Client: The target is BolA, a cell division protein from Gammaproteobacteria, and the binder is a nanobody.

Target sequence: MQANELQQVLESKLTDCQVIVNGDDGRHFEVIAIGEVFATLSPVKKQQHVYSGLNELISSGAVHAVQIRTYTPEQWKDAEKLRVG

Starting design: EVQLVESGGGVVQPGRSLRLSCAASGFTFSEYSMHWVRQAPGKGLEWIGNIDQFGFTEYNPSLKSLVTISRDDSTNTLYLQMNSLRAEDTAIYYCAKSKPGFVGRGDLSSLDYWGKGTLVTVSS

Where do they meet?

Consultant: On a patch of BolA formed by a helix, neighbouring strands and a loop. Numbering runs sequentially along each chain, with no antibody scheme. On the helix, binder E31 rests against target P43 and V44, binder Q53 hydrogen bonds to target Q47, and binder F54 and F56 meet target Y51. The binder's CDR3 loop makes backbone hydrogen bonds with target H64, V66 and I68. All these structures are computed models, and every outcome is a prediction, not a measurement. Each trial is compared with the parent, the best design so far.

Client: True or false: K99->F changes binding very little.

Consultant: False; predicted binding deteriorates. Binder K99, in CDR3, only grazes target Q67, yet with phenylalanine there is no reliable model of the complex. That slight contact does not explain the loss.

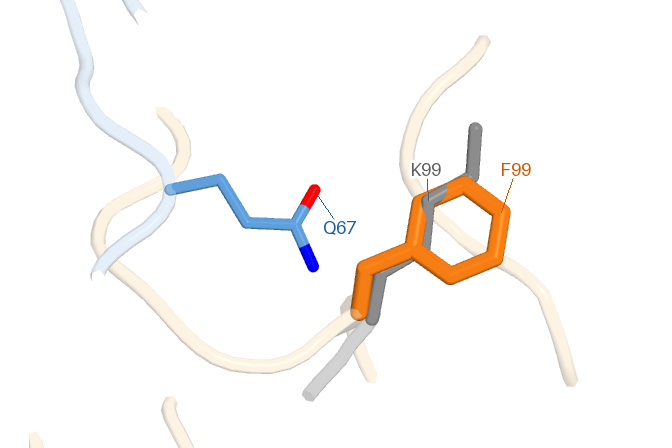
K99->F laid onto the parent's pose near target Q67, with the old side chain gray, the new one orange and target residues blue. Each close-up shows one of several predicted models, with close polar atoms joined by dashes; the description keeps to bonds found in a majority of the models.

Client: Does P100->N together with R105->Q impair binding?

Consultant: Yes, predicted binding is impaired. In the parent's CDR3, the P100 backbone hydrogen bonds to target Q67, while R105 lies against target H64 and pairs with its backbone. The variant cannot be placed with confidence. Losing proline may loosen the loop, but the effects of the two replacements cannot be separated.

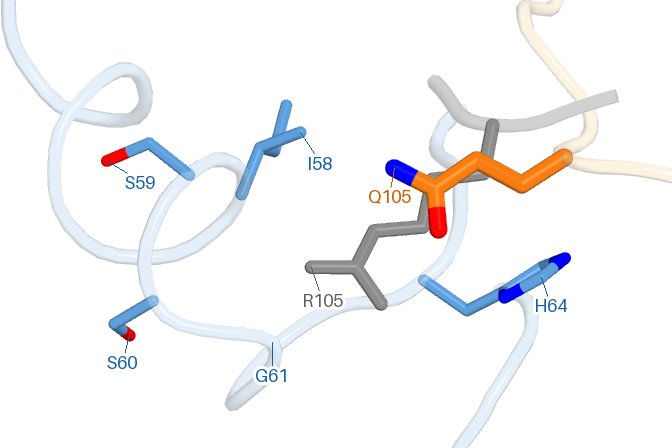
R105->Q laid onto the parent's pose, with target I58, S59, S60, G61 and H64.

Client: Tell me if D52->R compromises binding.

Consultant: Yes, it is predicted to. Binder D52, in CDR2, has no lasting target contact, and the arginine variant has no dependable pose. Contacts offer no explanation, though a longer, oppositely charged side chain might disturb neighbouring binder Q53 and F54.

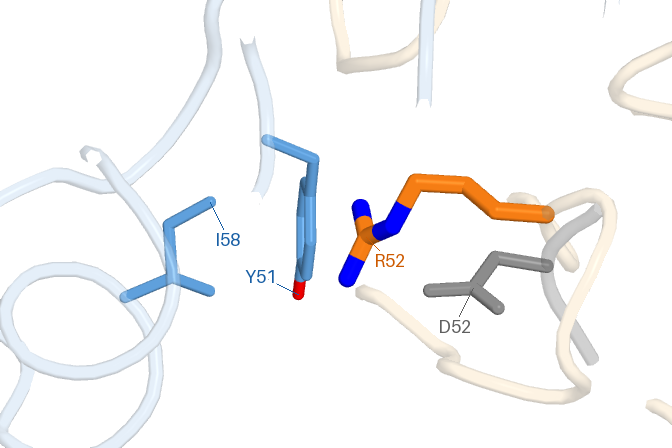
D52->R with target Y51 and I58.

Client: Judge the R105->G variant: does binding drop?

Consultant: Yes, predicted binding drops. Binder R105 meets target H64 through both packing and a backbone bond, and with glycine the docking becomes uncertain. Glycine could in principle keep that bond, so the cost may lie in lost packing or added flexibility.

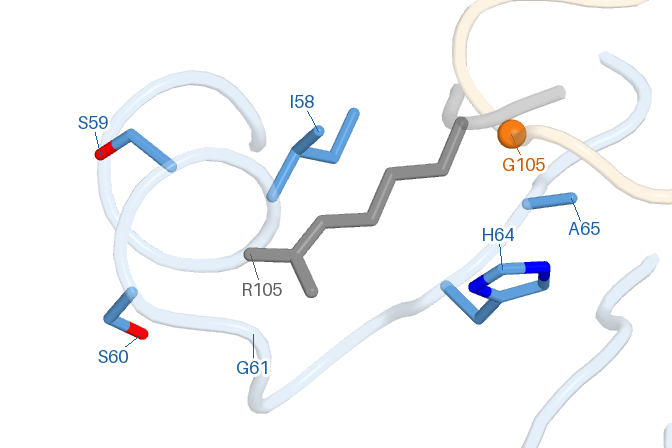
R105->G with target residues including I58, H64 and A65.

Client: True or false: F56->I makes little difference to binding.

Consultant: False; modelled binding weakens. In CDR2, binder F56 leans on target Y51, whereas isoleucine yields no trustworthy pose. Its branch close to the backbone may fit this spot poorly, even though it is hydrophobic too.

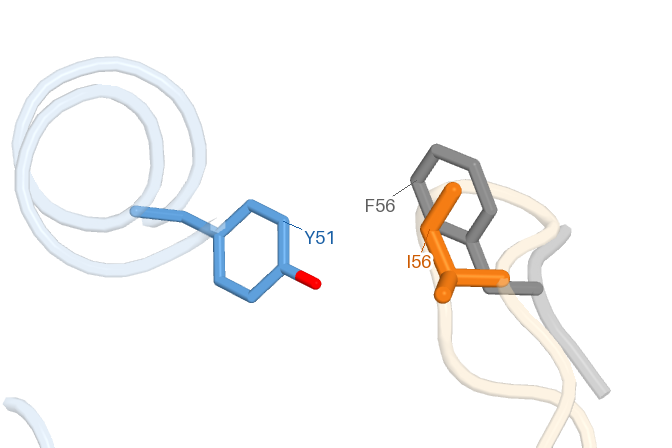
F56->I beside target Y51.

Client: Does V103->M impair binding?

Consultant: Yes, binding is expected to suffer. Binder V103, in CDR3, links helix and strand, touching target Y51 while pairing with the backbone of target V66. The methionine variant has no clear placement, perhaps because a long, flexible side chain lacks valine's compact shape and preference for strands.

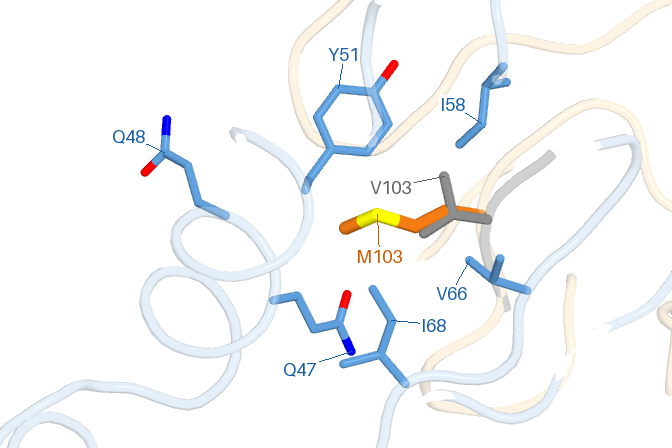
V103->M among target Q47, Q48, Y51, I58, V66 and I68.

Client: Tell me whether G101->T compromises binding.

Consultant: Yes, computed binding is compromised. Binder G101, in CDR3, pairs backbone to backbone with target I68, and threonine leaves the complex poorly defined. Chains this close may leave little room for a side chain.

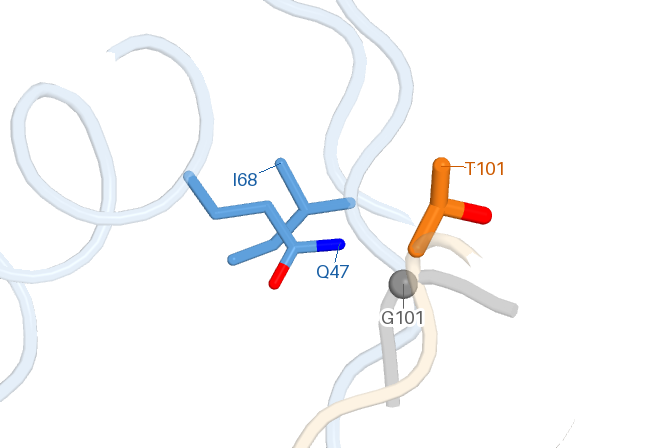
G101->T with target Q47 and I68.

Client: Judge V103->W: does binding fall?

Consultant: Yes, it is predicted to fall. Valine's contacts with target Y51 and V66 give way to an uncertain pose. Taken with methionine, this suggests that size and shape matter here as well as hydrophobicity.

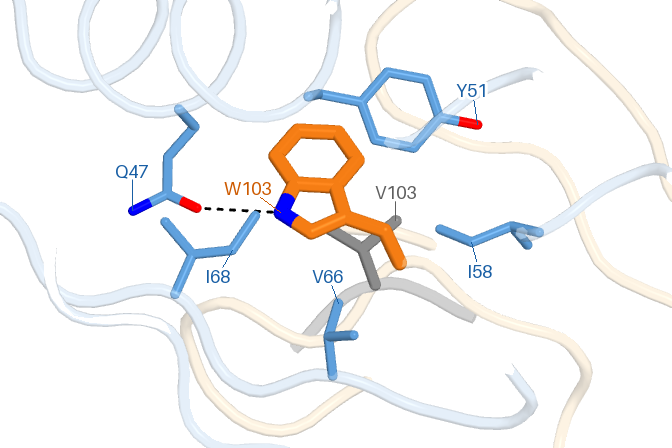
V103->W among target Q47, Y51, I58, V66 and I68.

Client: True or false: E58->Y leaves binding much as it is.

Consultant: False; predicted binding improves. Binder E58, in CDR2, makes no consistent contact, but tyrosine settles against the target's I58, a helix residue that happens to share its number. An aromatic ring probably covers that nonpolar side chain better than a charged glutamate can. Y58 is carried forward in the new parent.

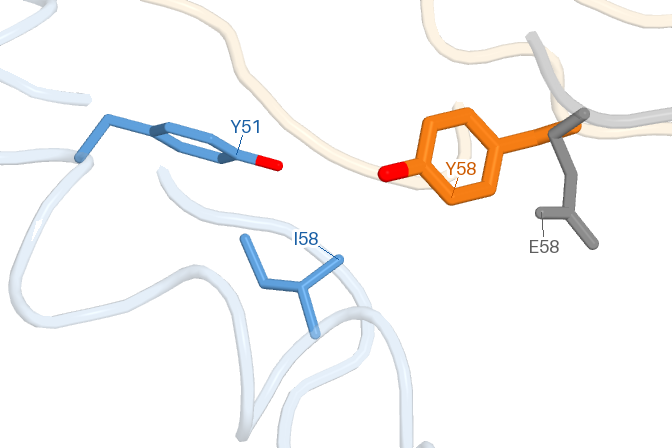
E58->Y with target Y51 and I58.

Client: Does F56->M impair binding?

Consultant: No, it improves predicted binding, and M56 joins the parent. Where phenylalanine presses on target Y51, methionine only brushes it, so the contacts do not explain the gain. A flexible side chain may be easier to accommodate near binder Y58. The isoleucine variant lacks that tyrosine, so the two replacements are not directly comparable.

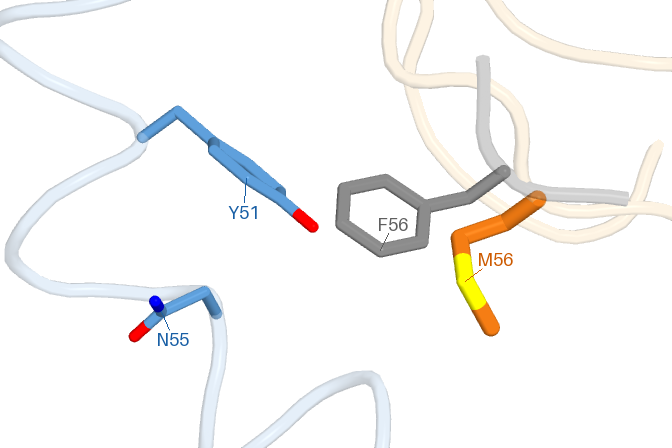
F56->M with target Y51 and N55.

Client: Tell me if F102->T compromises binding.

Consultant: Yes, predicted binding is severely compromised. Binder F102, in CDR3, covers target A65, while threonine just skims target V66 and Q67. Binder R105 gains packing against target H64, and binder D107 a hydrogen bond to target H28, but these do not compensate. The strand surface seems to need a broad nonpolar cover.

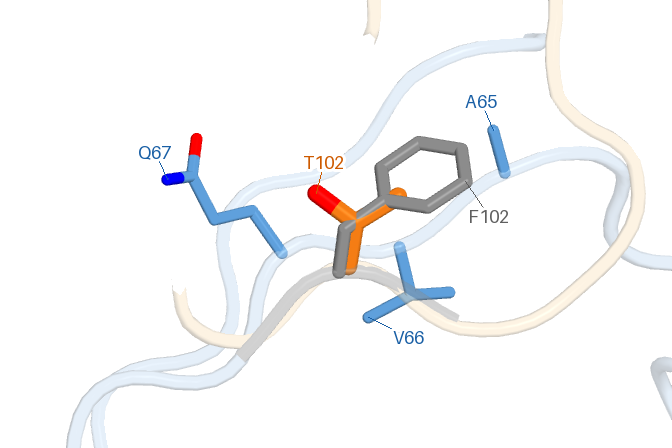
F102->T with target A65, V66 and Q67.

Client: Judge the R105->F variant: does binding drop?

Consultant: Yes, it drops sharply in the prediction. Phenylalanine keeps arginine's backbone bond to target H64 and adds packing there, so the contacts do not account for the loss. A bulky nonpolar ring may be ill suited to this polar stretch of the target.

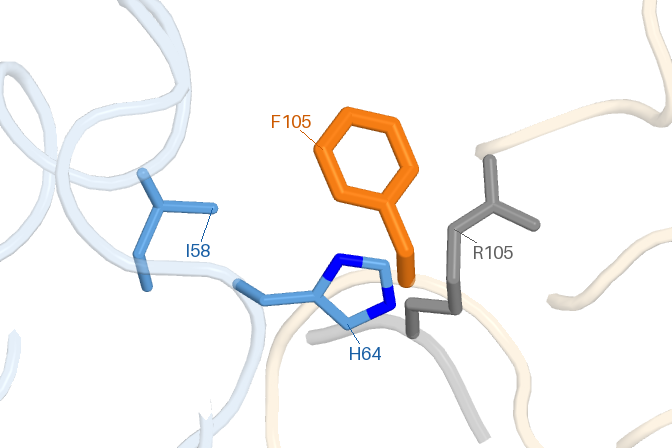
R105->F with target I58 and H64.

Client: True or false: G101->N hardly alters binding.

Consultant: False; predicted binding deteriorates greatly. Asparagine retains the backbone bond with target I68, hydrogen bonds to target Q47 and lies against target Q67, and binder R105 gains packing on target H64. Added contacts need not mean a better design: making room for a side chain may strain a loop shape that glycine adopts easily.

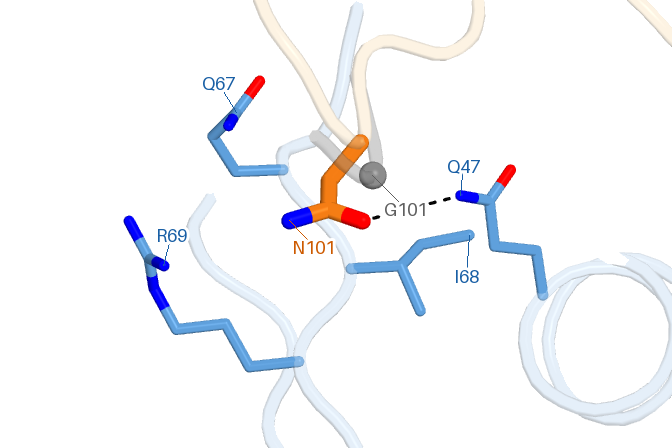
G101->N with target Q47, Q67, I68 and R69.

Client: Does M56->P combined with R105->N impair binding?

Consultant: No, predicted binding improves, and both enter the parent. Proline, like methionine, only brushes target Y51. Binder N105 keeps the backbone pairing with target H64, adds a hydrogen bond to its backbone and nestles against it. Elsewhere, binder V103 gains packing on target V66, while binder E31 loses it on target V44. Asparagine's short amide may suit the target loop, and proline may stiffen CDR2, but neither can be credited alone.

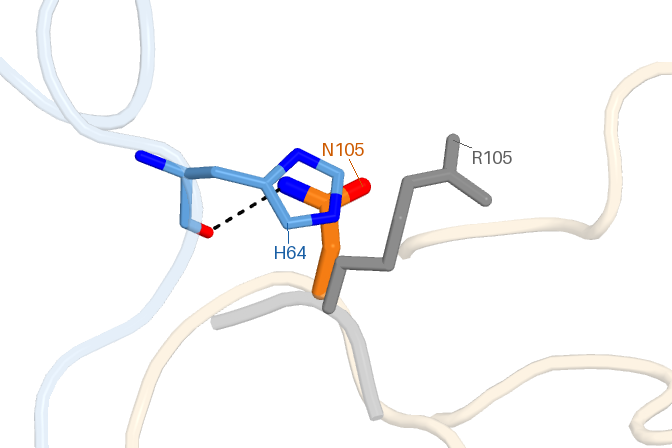
R105->N beside target H64.

Client: Tell me if D107->N compromises binding.

Consultant: No, predicted binding is about the same, and the parent keeps D107. At this CDR3 position both aspartate and asparagine scarcely reach target H28, which suggests the charge contributes little.

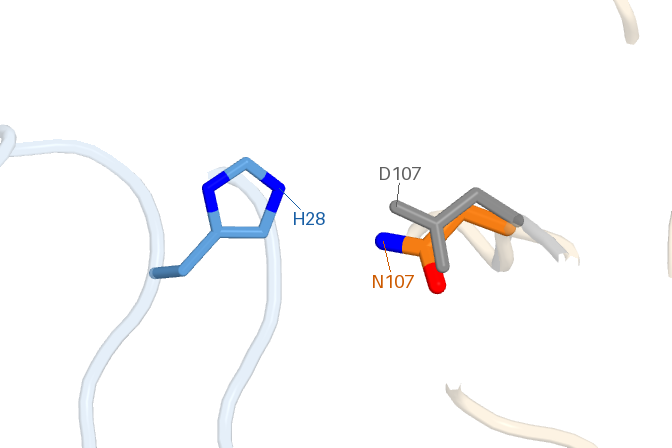
D107->N beside target H28.

Client: Judge G101->L with V103->K: does binding drop?

Consultant: Yes, modelled binding drops steeply. In the parent, G101 pairs with target I68, and V103 sits among target Y51, V66 and I68. The variant finds no convincing pose. Leucine may crowd the backbone pairing, and lysine would bring charge into a nonpolar patch; either or both could be responsible.

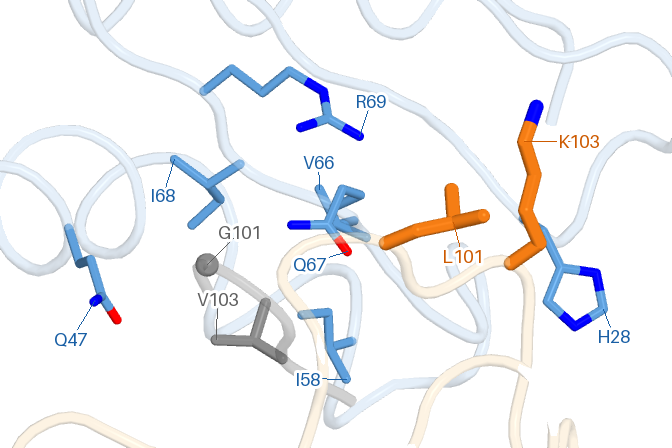
V103->K and G101->L laid onto the parent's pose, with target residues including Q47, V66, Q67 and I68.

Client: True or false: G101->T plus G104->N changes binding very little.

Consultant: False; binding is predicted to be far weaker. Binder G101 bonds to the backbone of target I68, and binder G104 lightly touches target I58, H64 and A65. With both CDR3 glycines replaced, no reliable pose emerges. G101->T is unfavorable alone in the starting design, so the role of G104->N stays unclear.

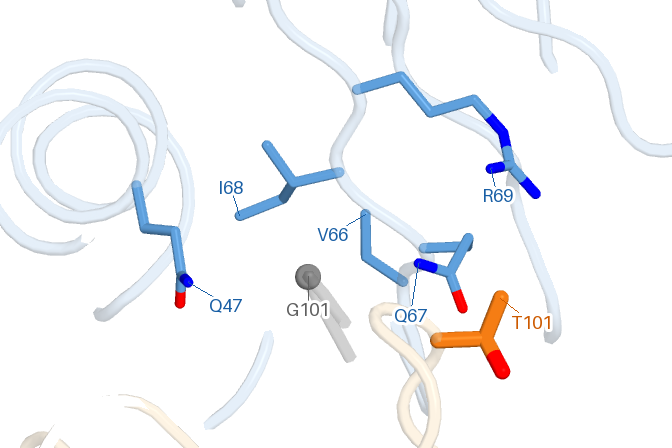
G101->T laid onto the parent's pose, with target Q47, V66, Q67, I68 and R69.

Client: Does P100->S with V103->Y impair binding?

Consultant: Yes, predicted binding is heavily impaired. The parent's P100 backbone bonds to target Q67 and its V103 fits between helix and strand, but the variant's placement is uncertain. Tyrosine may be too large, as with other replacements of this valine, though serine could also slacken the loop.

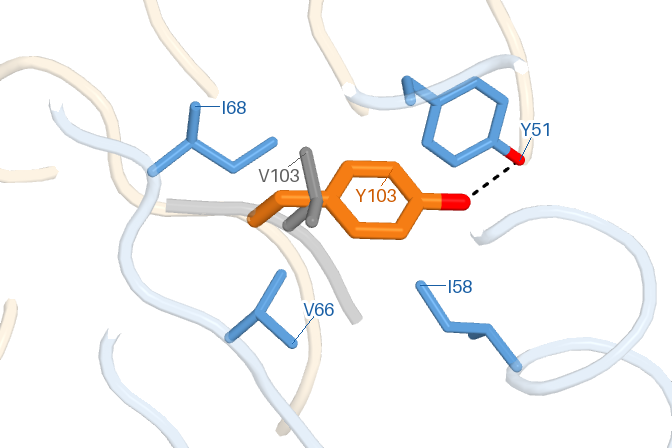
V103->Y among target Y51, I58, V66 and I68.

Client: Which design comes out best overall?

Consultant: The one carrying F56->P, E58->Y and R105->N relative to the start. Its predicted binding is far better than the starting design's, and its interface is modelled with confidence.

Final design: EVQLVESGGGVVQPGRSLRLSCAASGFTFSEYSMHWVRQAPGKGLEWIGNIDQFGPTYYNPSLKSLVTISRDDSTNTLYLQMNSLRAEDTAIYYCAKSKPGFVGNGDLSSLDYWGKGTLVTVSS

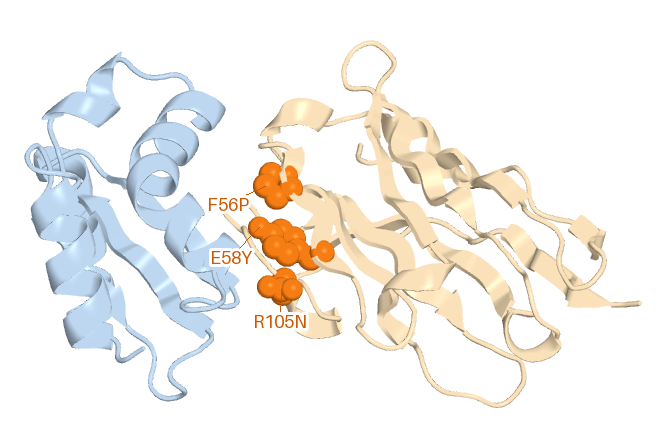
The whole final complex, with the target pale blue, the binder pale orange and side chains that differ from the start as orange spheres.

Client: So what does this target want from a binder?

Consultant: The predictions favor a CDR3 whose backbone pairs with target I68, V66 and H64 through binder positions 101, 103 and 105. They favor glycine at 101, a broad ring at 102 over target A65, and compact valine at 103 against target Y51, V66 and I68. Binder P100 and G104 are sensible to keep, though they are only replaced in pairs with other residues.

On the helical side, the favored design has binder Y58 against target I58. It retains binder E31 on target P43, Q53 bonded to target Q47, and F54 across target Q47, Q48 and Y51, although no trial varies those three. Proline at binder 56 and asparagine at 105 are favored as a pair, and close packing from 56 appears unnecessary.

The predictions argue against adding a side chain at binder 101, threonine at 102, bulk at 103, and glycine or phenylalanine at 105. In the starting design they also disfavor D52->R, F56->I and K99->F. Preserving the fit of CDR3 seems to matter more than collecting extra contacts.